Fitting a nanobody to an acyl carrier protein from Luteimonas

The site on this acyl carrier protein posed a problem of mixed chemistry. Exposed hydrophobic side chains lay among aspartates and glutamates, so a nanobody had to cover the greasy parts without stripping water from a carboxylate and leaving it unpartnered. All structures and binding effects described here were computed, and none was measured.

Target sequence: MENSAILRRLTEMLQERVGSTDIPITAQTRLQELGIDSIIQVDIMLDLESELDFTFKSMSLPKDPTVEQIVALIQDAMAGGQTA

Starting nanobody: QVQLQESGGGLVQAGGSLRLSCAASGSISSLNALGWYRQAPGKQRELVAVILGGEILYADSVKGRFTISRDNAKNTVYLQMDSLRPEDTAVYYCNAYSSGPKPSQYWGQGTQVTVSS

Predicted structure:
């Protein structure tokens, strides 16, 4: 899956949880800026796994991750499932 | 294929307690996450407690009042809710998550919890 598609879907899921459009969500946005606690973060990660059909390598994210850091983790987990 | 059924909801006065149960039709010991969501009228569904990879997480709004647990022998997940507040009023849903080759979520029908002031 393309990096831009992952970013778009993650951004949509984040906006659904915060309900506000006052703060634009970009690749550089930190989850803490959105007021997302650890359990909302887990909720989003599980939804991403089931929707995008992959499994994160670890459910432990970096401290206060940016959106792009999460996209990188998703891409890494998806790439790890492809070996020839 | 896991089917989930909640029970134990009802009407309770503020400060009271309820224990929710979620009976599964299959083994829960192999599931990657087991959790409780709730949805109040006019609000989005929120995850309030989850057992994930042997760790337990709670929403800040319920920490210290709610306790999630499981009994693998009975294939049952529990949510002990103490010091209940009117704000806890919602339909509570049991959720199970399998991350095999095809990650899947399983949902119960929900049980109503109403906390009167």

Residues were numbered sequentially along each chain, not by an antibody scheme. At the start, the binder's Leu47, Val50 and Leu57 gathered around target Ile39, and its framework Tyr37 hydrogen-bonded to target Asp43. Its CDR3 loop lay along the target from Leu46 to Phe54. Each round was built on, and compared with, the best design so far, called the reference.

The first round, p.Lys102Arg/p.Ser104Thr in CDR3, came out ahead in the prediction. Lys102 had only grazed target Asp53, whereas arginine rested against that loop residue and formed a salt bridge. Position 104 made no lasting contact with either side chain. The longer reach of arginine was a plausible cause, although the swaps were not separated. Both entered the reference.

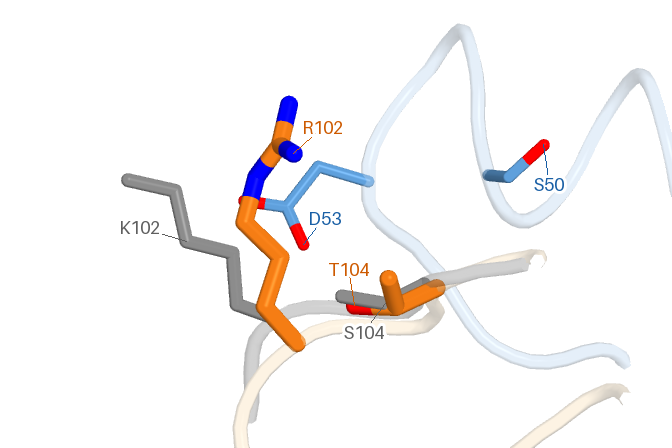
The p.Lys102Arg/p.Ser104Thr swaps near target Ser50 and Asp53, with old side chains gray, new ones orange and target residues blue. In every panel, a dashed line is a polar contact in that particular model; the text counts only contacts that most of the models share.

In round two, p.Gly100Pro left the prediction about level. Neither residue at this CDR3 position held on to the target, and any stiffening by proline brought no evident benefit. Glycine stayed.

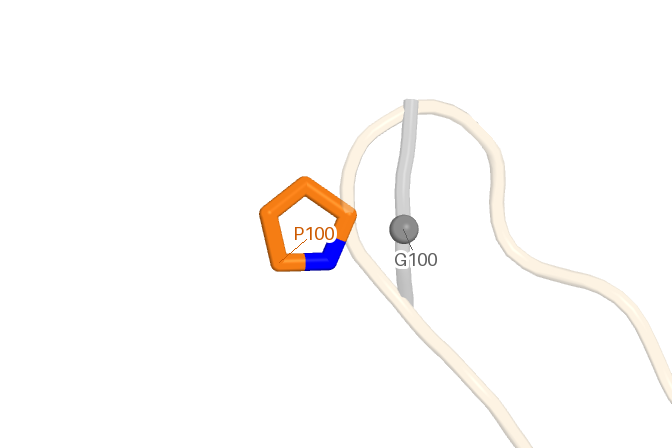
The p.Gly100Pro swap, with no target residue close enough to be drawn.

Round three, p.Tyr97Gly/p.Arg102Asn, fell far behind. In the reference, CDR3 Tyr97 lay against target Leu46 and Glu49 and hydrogen-bonded to the latter. Glycine removed that side chain, while asparagine removed the charge facing Asp53. The variant could not be placed reliably on the target, so the loss could not be apportioned.

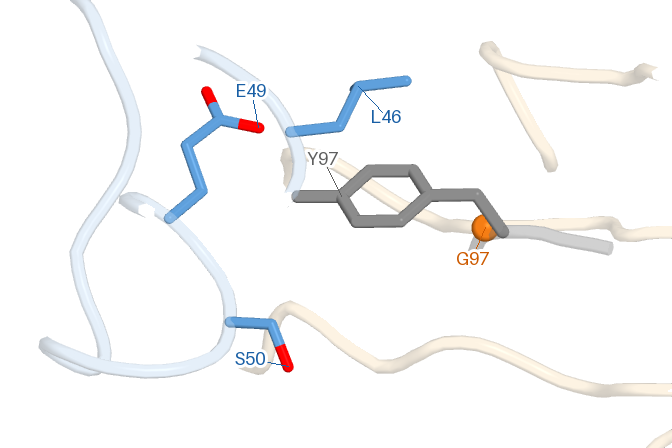
The p.Tyr97Gly swap beside target Leu46, Glu49 and Ser50.

With p.Leu52Met/p.Tyr97Thr, round four came out behind. Methionine in CDR2 kept leucine's contacts with target Val42 and Met59. Threonine still touched Leu46 but no longer reached Glu49, which bonded to binder Asn32 instead. Binder Ala33 also met Leu46, and Leu57 left Ile39. The shorter residue at 97 seemed the likelier cause.

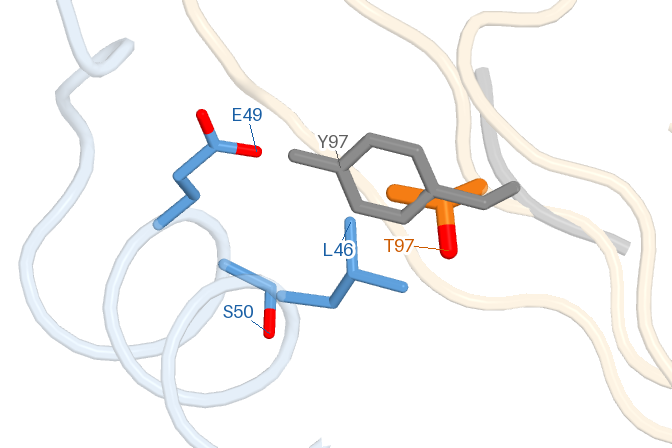
The p.Tyr97Thr swap with target Leu46, Glu49 and Ser50.

Round five tried p.Tyr58Phe/p.Gln105Gly, and the prediction put it far behind, with no dependable binding geometry. CDR2 Tyr58 had merely brushed target Ile39, but CDR3 Gln105 had hydrogen-bonded to Asp47 and Ser50. Losing that polar side chain, and loosening the backbone with glycine, may have cost more than losing a peripheral hydroxyl.

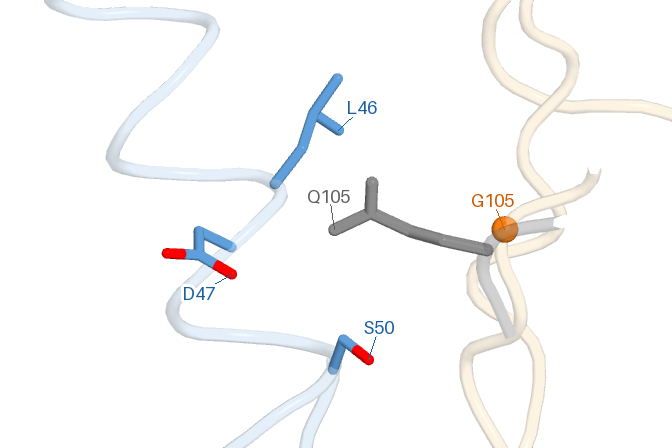
The p.Gln105Gly swap near target Leu46, Asp47 and Ser50.

The pair p.Val50Met/p.Tyr97Ile finished round six far behind, again without a trustworthy placement. CDR2 Val50 had sat against target Ile39, where methionine would need more room, and isoleucine had no hydroxyl to offer Glu49. Either swap could have been responsible.

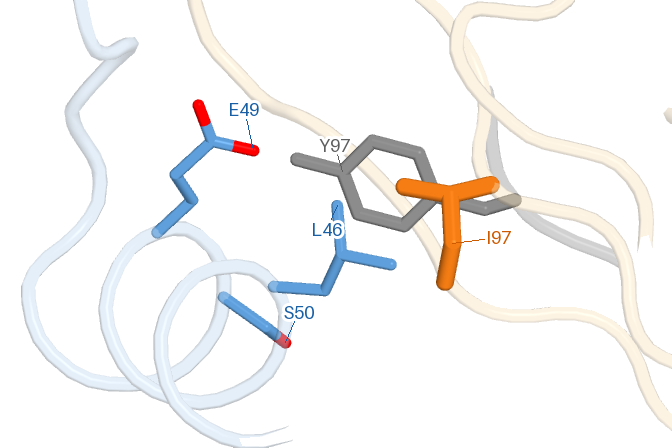
The p.Tyr97Ile swap alongside target Leu46, Glu49 and Ser50.

In round seven, p.Tyr97Val/p.Arg102Tyr trailed the reference. Valine made no persistent target contact, and Tyr102 leaned on Asp53 without the salt bridge. Binder Ala33 reached Leu46 and the Gly100 backbone bonded to target Thr55, while Leu57 lost Ile39. The new contacts apparently did not make up for leaving Glu49 and Asp53 without their former polar partners.

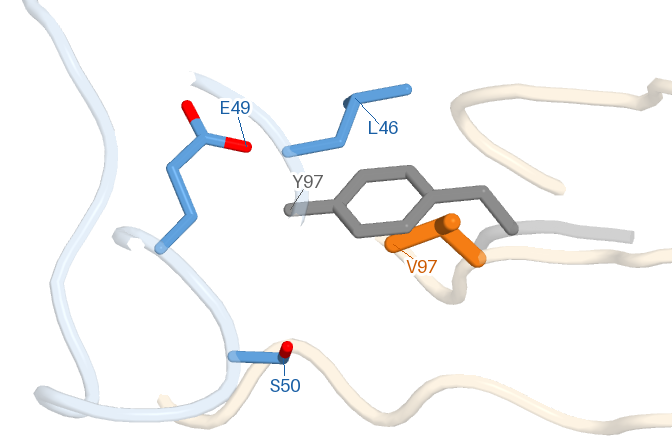
The p.Tyr97Val swap and target Leu46, Glu49 and Ser50.

Round eight, p.Tyr58Phe/p.Tyr97Arg, also came out behind. Phe58 skimmed target Ile39 as tyrosine had. Arg97 lay against Leu46, bonded to its backbone and to Ser50, and formed a salt bridge with Asp47, while the binder's Gly100 backbone found Thr55. However, position 97 gave up Glu49, and binder Gln105 lost its bond to Asp47. Arginine may thus have displaced an existing partner, showing how a new salt bridge need not be a net gain.

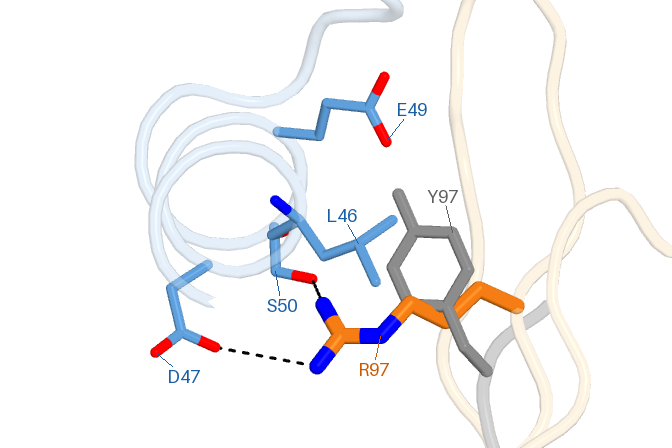
The p.Tyr97Arg swap among target Leu46, Asp47, Glu49 and Ser50.

The single swap p.Leu52Ile drew about level in round nine. Leucine had rested on target Val42 and Met59, whereas isoleucine touched these and Leu46 only lightly. The position seemed tolerant of hydrophobic shape, and leucine was kept.

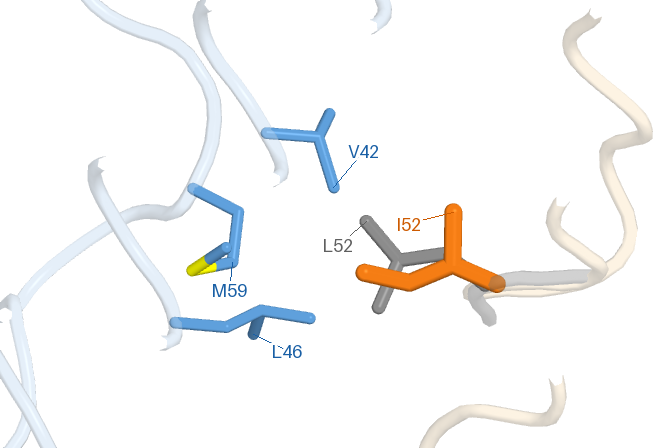
The p.Leu52Ile swap near target Val42, Leu46 and Met59.

Round ten combined p.Val50Phe/p.Arg102Gln and landed far behind, with no credible pose. A phenyl ring may have crowded the space where valine met target Ile39, and neutral glutamine could not form a salt bridge with Asp53. Neither explanation was tested alone.

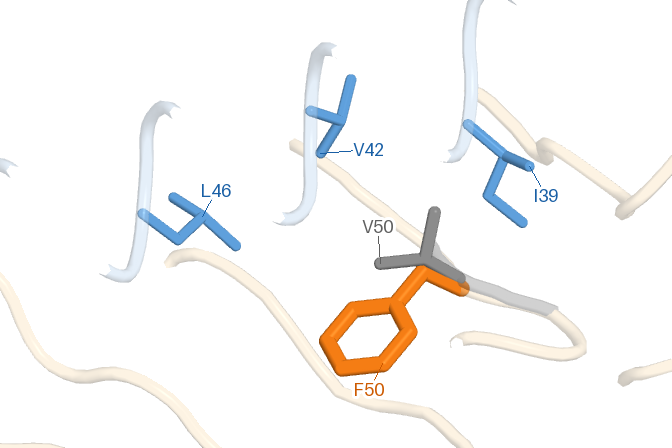
The p.Val50Phe variant laid onto the earlier design's pose, with target Ile39, Val42 and Leu46.

For p.Glu55Ser/p.Gln105His in round eleven, the prediction came out behind. The binder adopted a different pose. CDR2 Glu55 had made no stable contact, but serine bonded to target Glu49 and to the backbone of Phe56 and Lys57, lying against both. His105 moved to Ile39 and Asp43, bonding to the aspartate. Because the whole interface had shifted, this said little about histidine in the original pose.

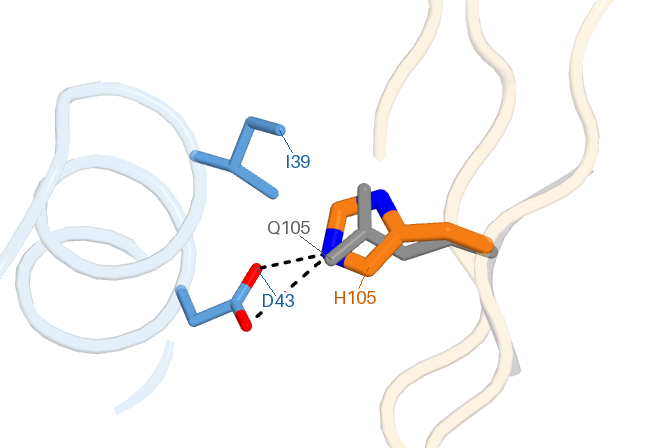
The p.Gln105His swap by target Ile39 and Asp43, with the old binder laid onto the new pose.

Round twelve's p.Ala59Phe slipped behind the reference. Alanine in CDR2 had lightly touched target Asp37 and Ile39, and the much larger ring only brushed Ile39. The added bulk gained no packing, but the contacts did not otherwise explain the loss.

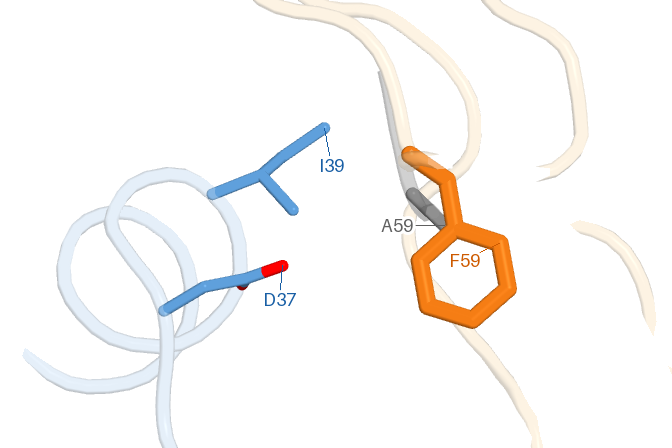
The p.Ala59Phe swap near target Asp37 and Ile39.

In round thirteen, p.Leu52Met/p.Gln105Lys roughly tied with the reference. Methionine again preserved the contacts with target Val42 and Met59. Lysine exchanged glutamine's hydrogen bonds for packing against Leu46 and Asp47 and a salt bridge with the latter. This appeared to be an even trade, and neither swap was kept.

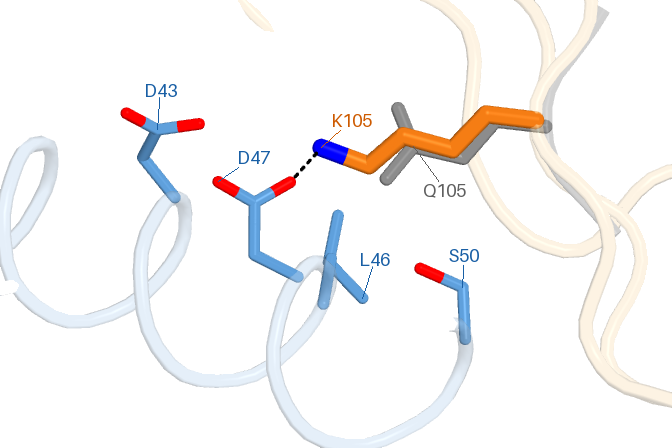
The p.Gln105Lys swap with target Asp43, Leu46, Asp47 and Ser50.

Round fourteen, p.Val50Leu/p.Arg102Tyr, came out behind. Leucine met target Val42 instead of Ile39, and tyrosine made only glancing contact with Asp53. Both changes might have contributed, since one altered the hydrophobic fit and the other removed a salt bridge.

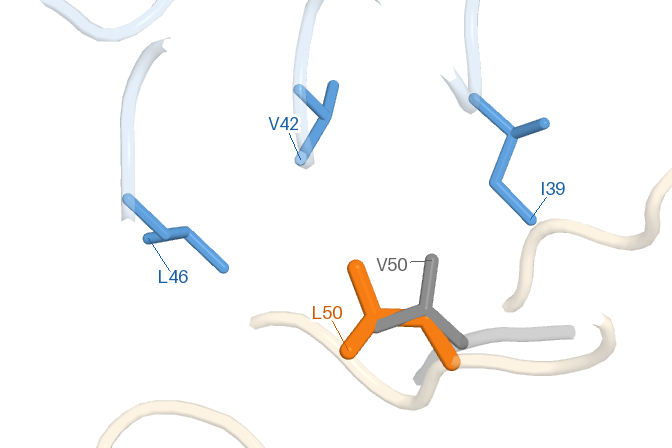
The p.Val50Leu swap beside target Ile39, Val42 and Leu46.

Tried alone in round fifteen, p.Gln105His moved ahead in the prediction. Histidine kept a hydrogen bond to target Asp47 and, while giving up Ser50, set its ring against Leu46. Binder Tyr97 gained a bond to the Leu46 backbone, though it no longer packed against Glu49, nor Tyr37 against Asp43. A polar ring probably suited this boundary between hydrophobic and acidic residues. The result also implicated the accompanying serine in round eleven's setback. His105 joined the reference.

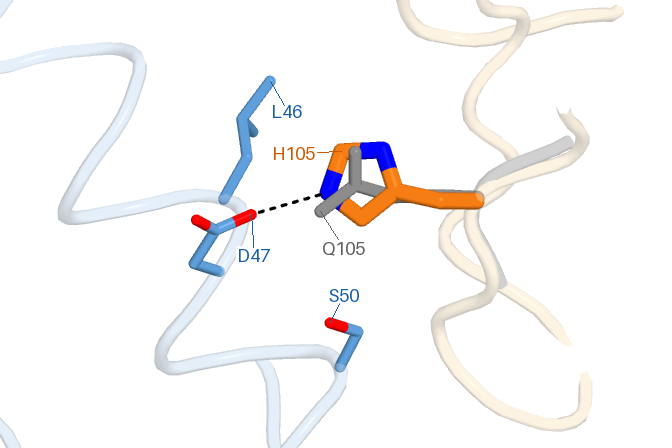
The p.Gln105His swap against target Leu46, Asp47 and Ser50.

Round sixteen, p.Leu52Ile/p.Ser99Arg, came out ahead of that new reference. Position 52 shifted from target Val42 and Met59 to Leu46. In CDR3, serine had scarcely reached Thr55, but arginine lay along it and formed a salt bridge with Glu49. Since isoleucine alone had been neutral earlier, arginine was the likelier contributor, although it was never tried alone. Both swaps were carried forward.

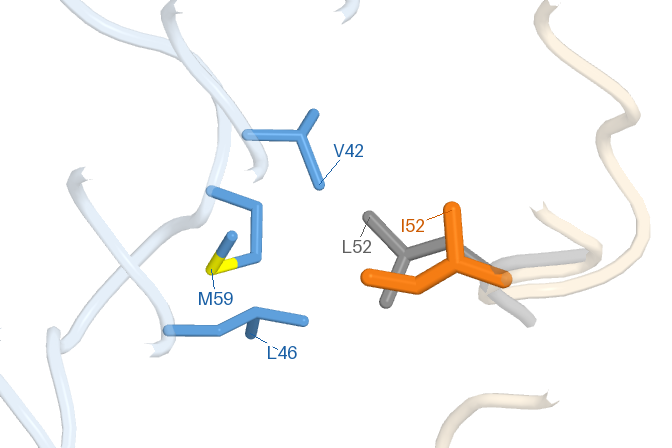
The p.Leu52Ile swap with target Val42, Leu46 and Met59.

In round seventeen, p.Tyr97Asn dropped far behind. Asparagine still touched target Leu46 but lost tyrosine's hydrogen bonds to that residue's backbone and to Glu49. Contacts gained by binder Tyr37 with Asp43, Leu57 with Ser38 and the Arg99 backbone with Thr55 did not compensate. This isolated swap suggested that tyrosine's combination of ring, reach and hydroxyl mattered.

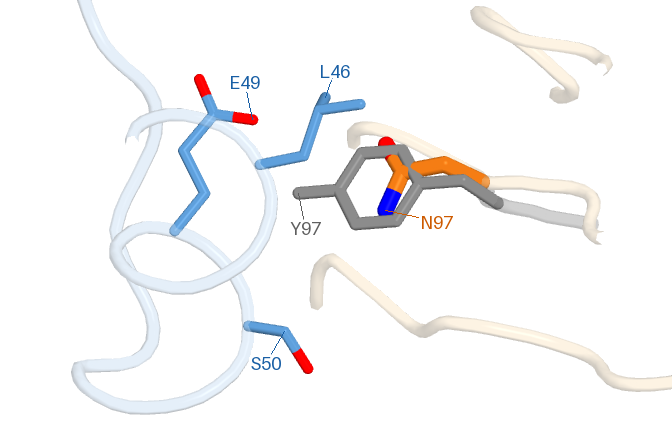
The p.Tyr97Asn swap near target Leu46, Glu49 and Ser50.

The best design was therefore that of round sixteen, carrying p.Leu52Ile/p.Ser99Arg/p.Lys102Arg/p.Ser104Thr/p.Gln105His. It came out far ahead of the start in the prediction, although its modelled interface was only moderately certain.

Final nanobody: QVQLQESGGGLVQAGGSLRLSCAASGSISSLNALGWYRQAPGKQRELVAVIIGGEILYADSVKGRFTISRDNAKNTVYLQMDSLRPEDTAVYYCNAYSRGPRPTHYWGQGTQVTVSS

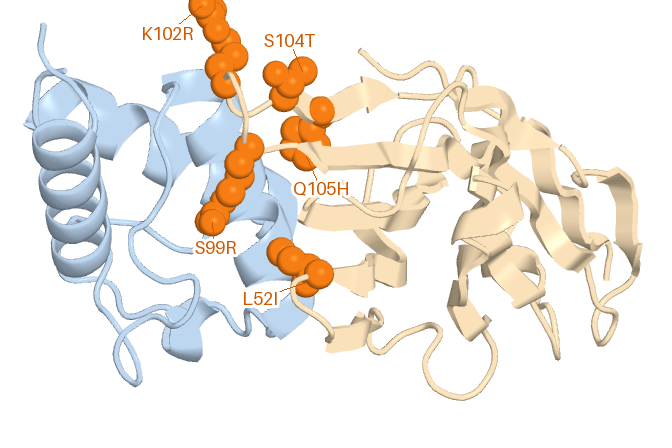
The whole final complex, with the target pale blue, the binder pale orange and side chains that differ from the start as orange spheres.

For this target, the predictions favored aliphatic cover for Ile39 and Val42, supplied by binder Leu47, Val50 and Leu57, with Tyr37 bonding to Asp43 nearby. Around target Leu46 they favored rings that could both pack and hydrogen-bond: binder Tyr97 reaching Glu49 and His105 reaching Asp47. Position 52 accepted leucine, isoleucine or methionine. The leading design also had arginine at 99, paired with target Glu49, and at 102, against Asp53, although the latter's salt bridge was absent from the final model. Binder Pro103 rested on Glu49 and Ser50, while Asp60 remained near the like charge of target Asp37, an untested possible liability.

The predictions most clearly discouraged replacing binder Tyr97, and also disfavored phenylalanine at 59. Larger residues at 50, neutral ones at 102, glycine at 105 and serine at 55 all trailed, though only in paired swaps. Overall, the predictions favored keeping the hydrophobic fit and supplying partners for the target's carboxylates without displacing those already in place.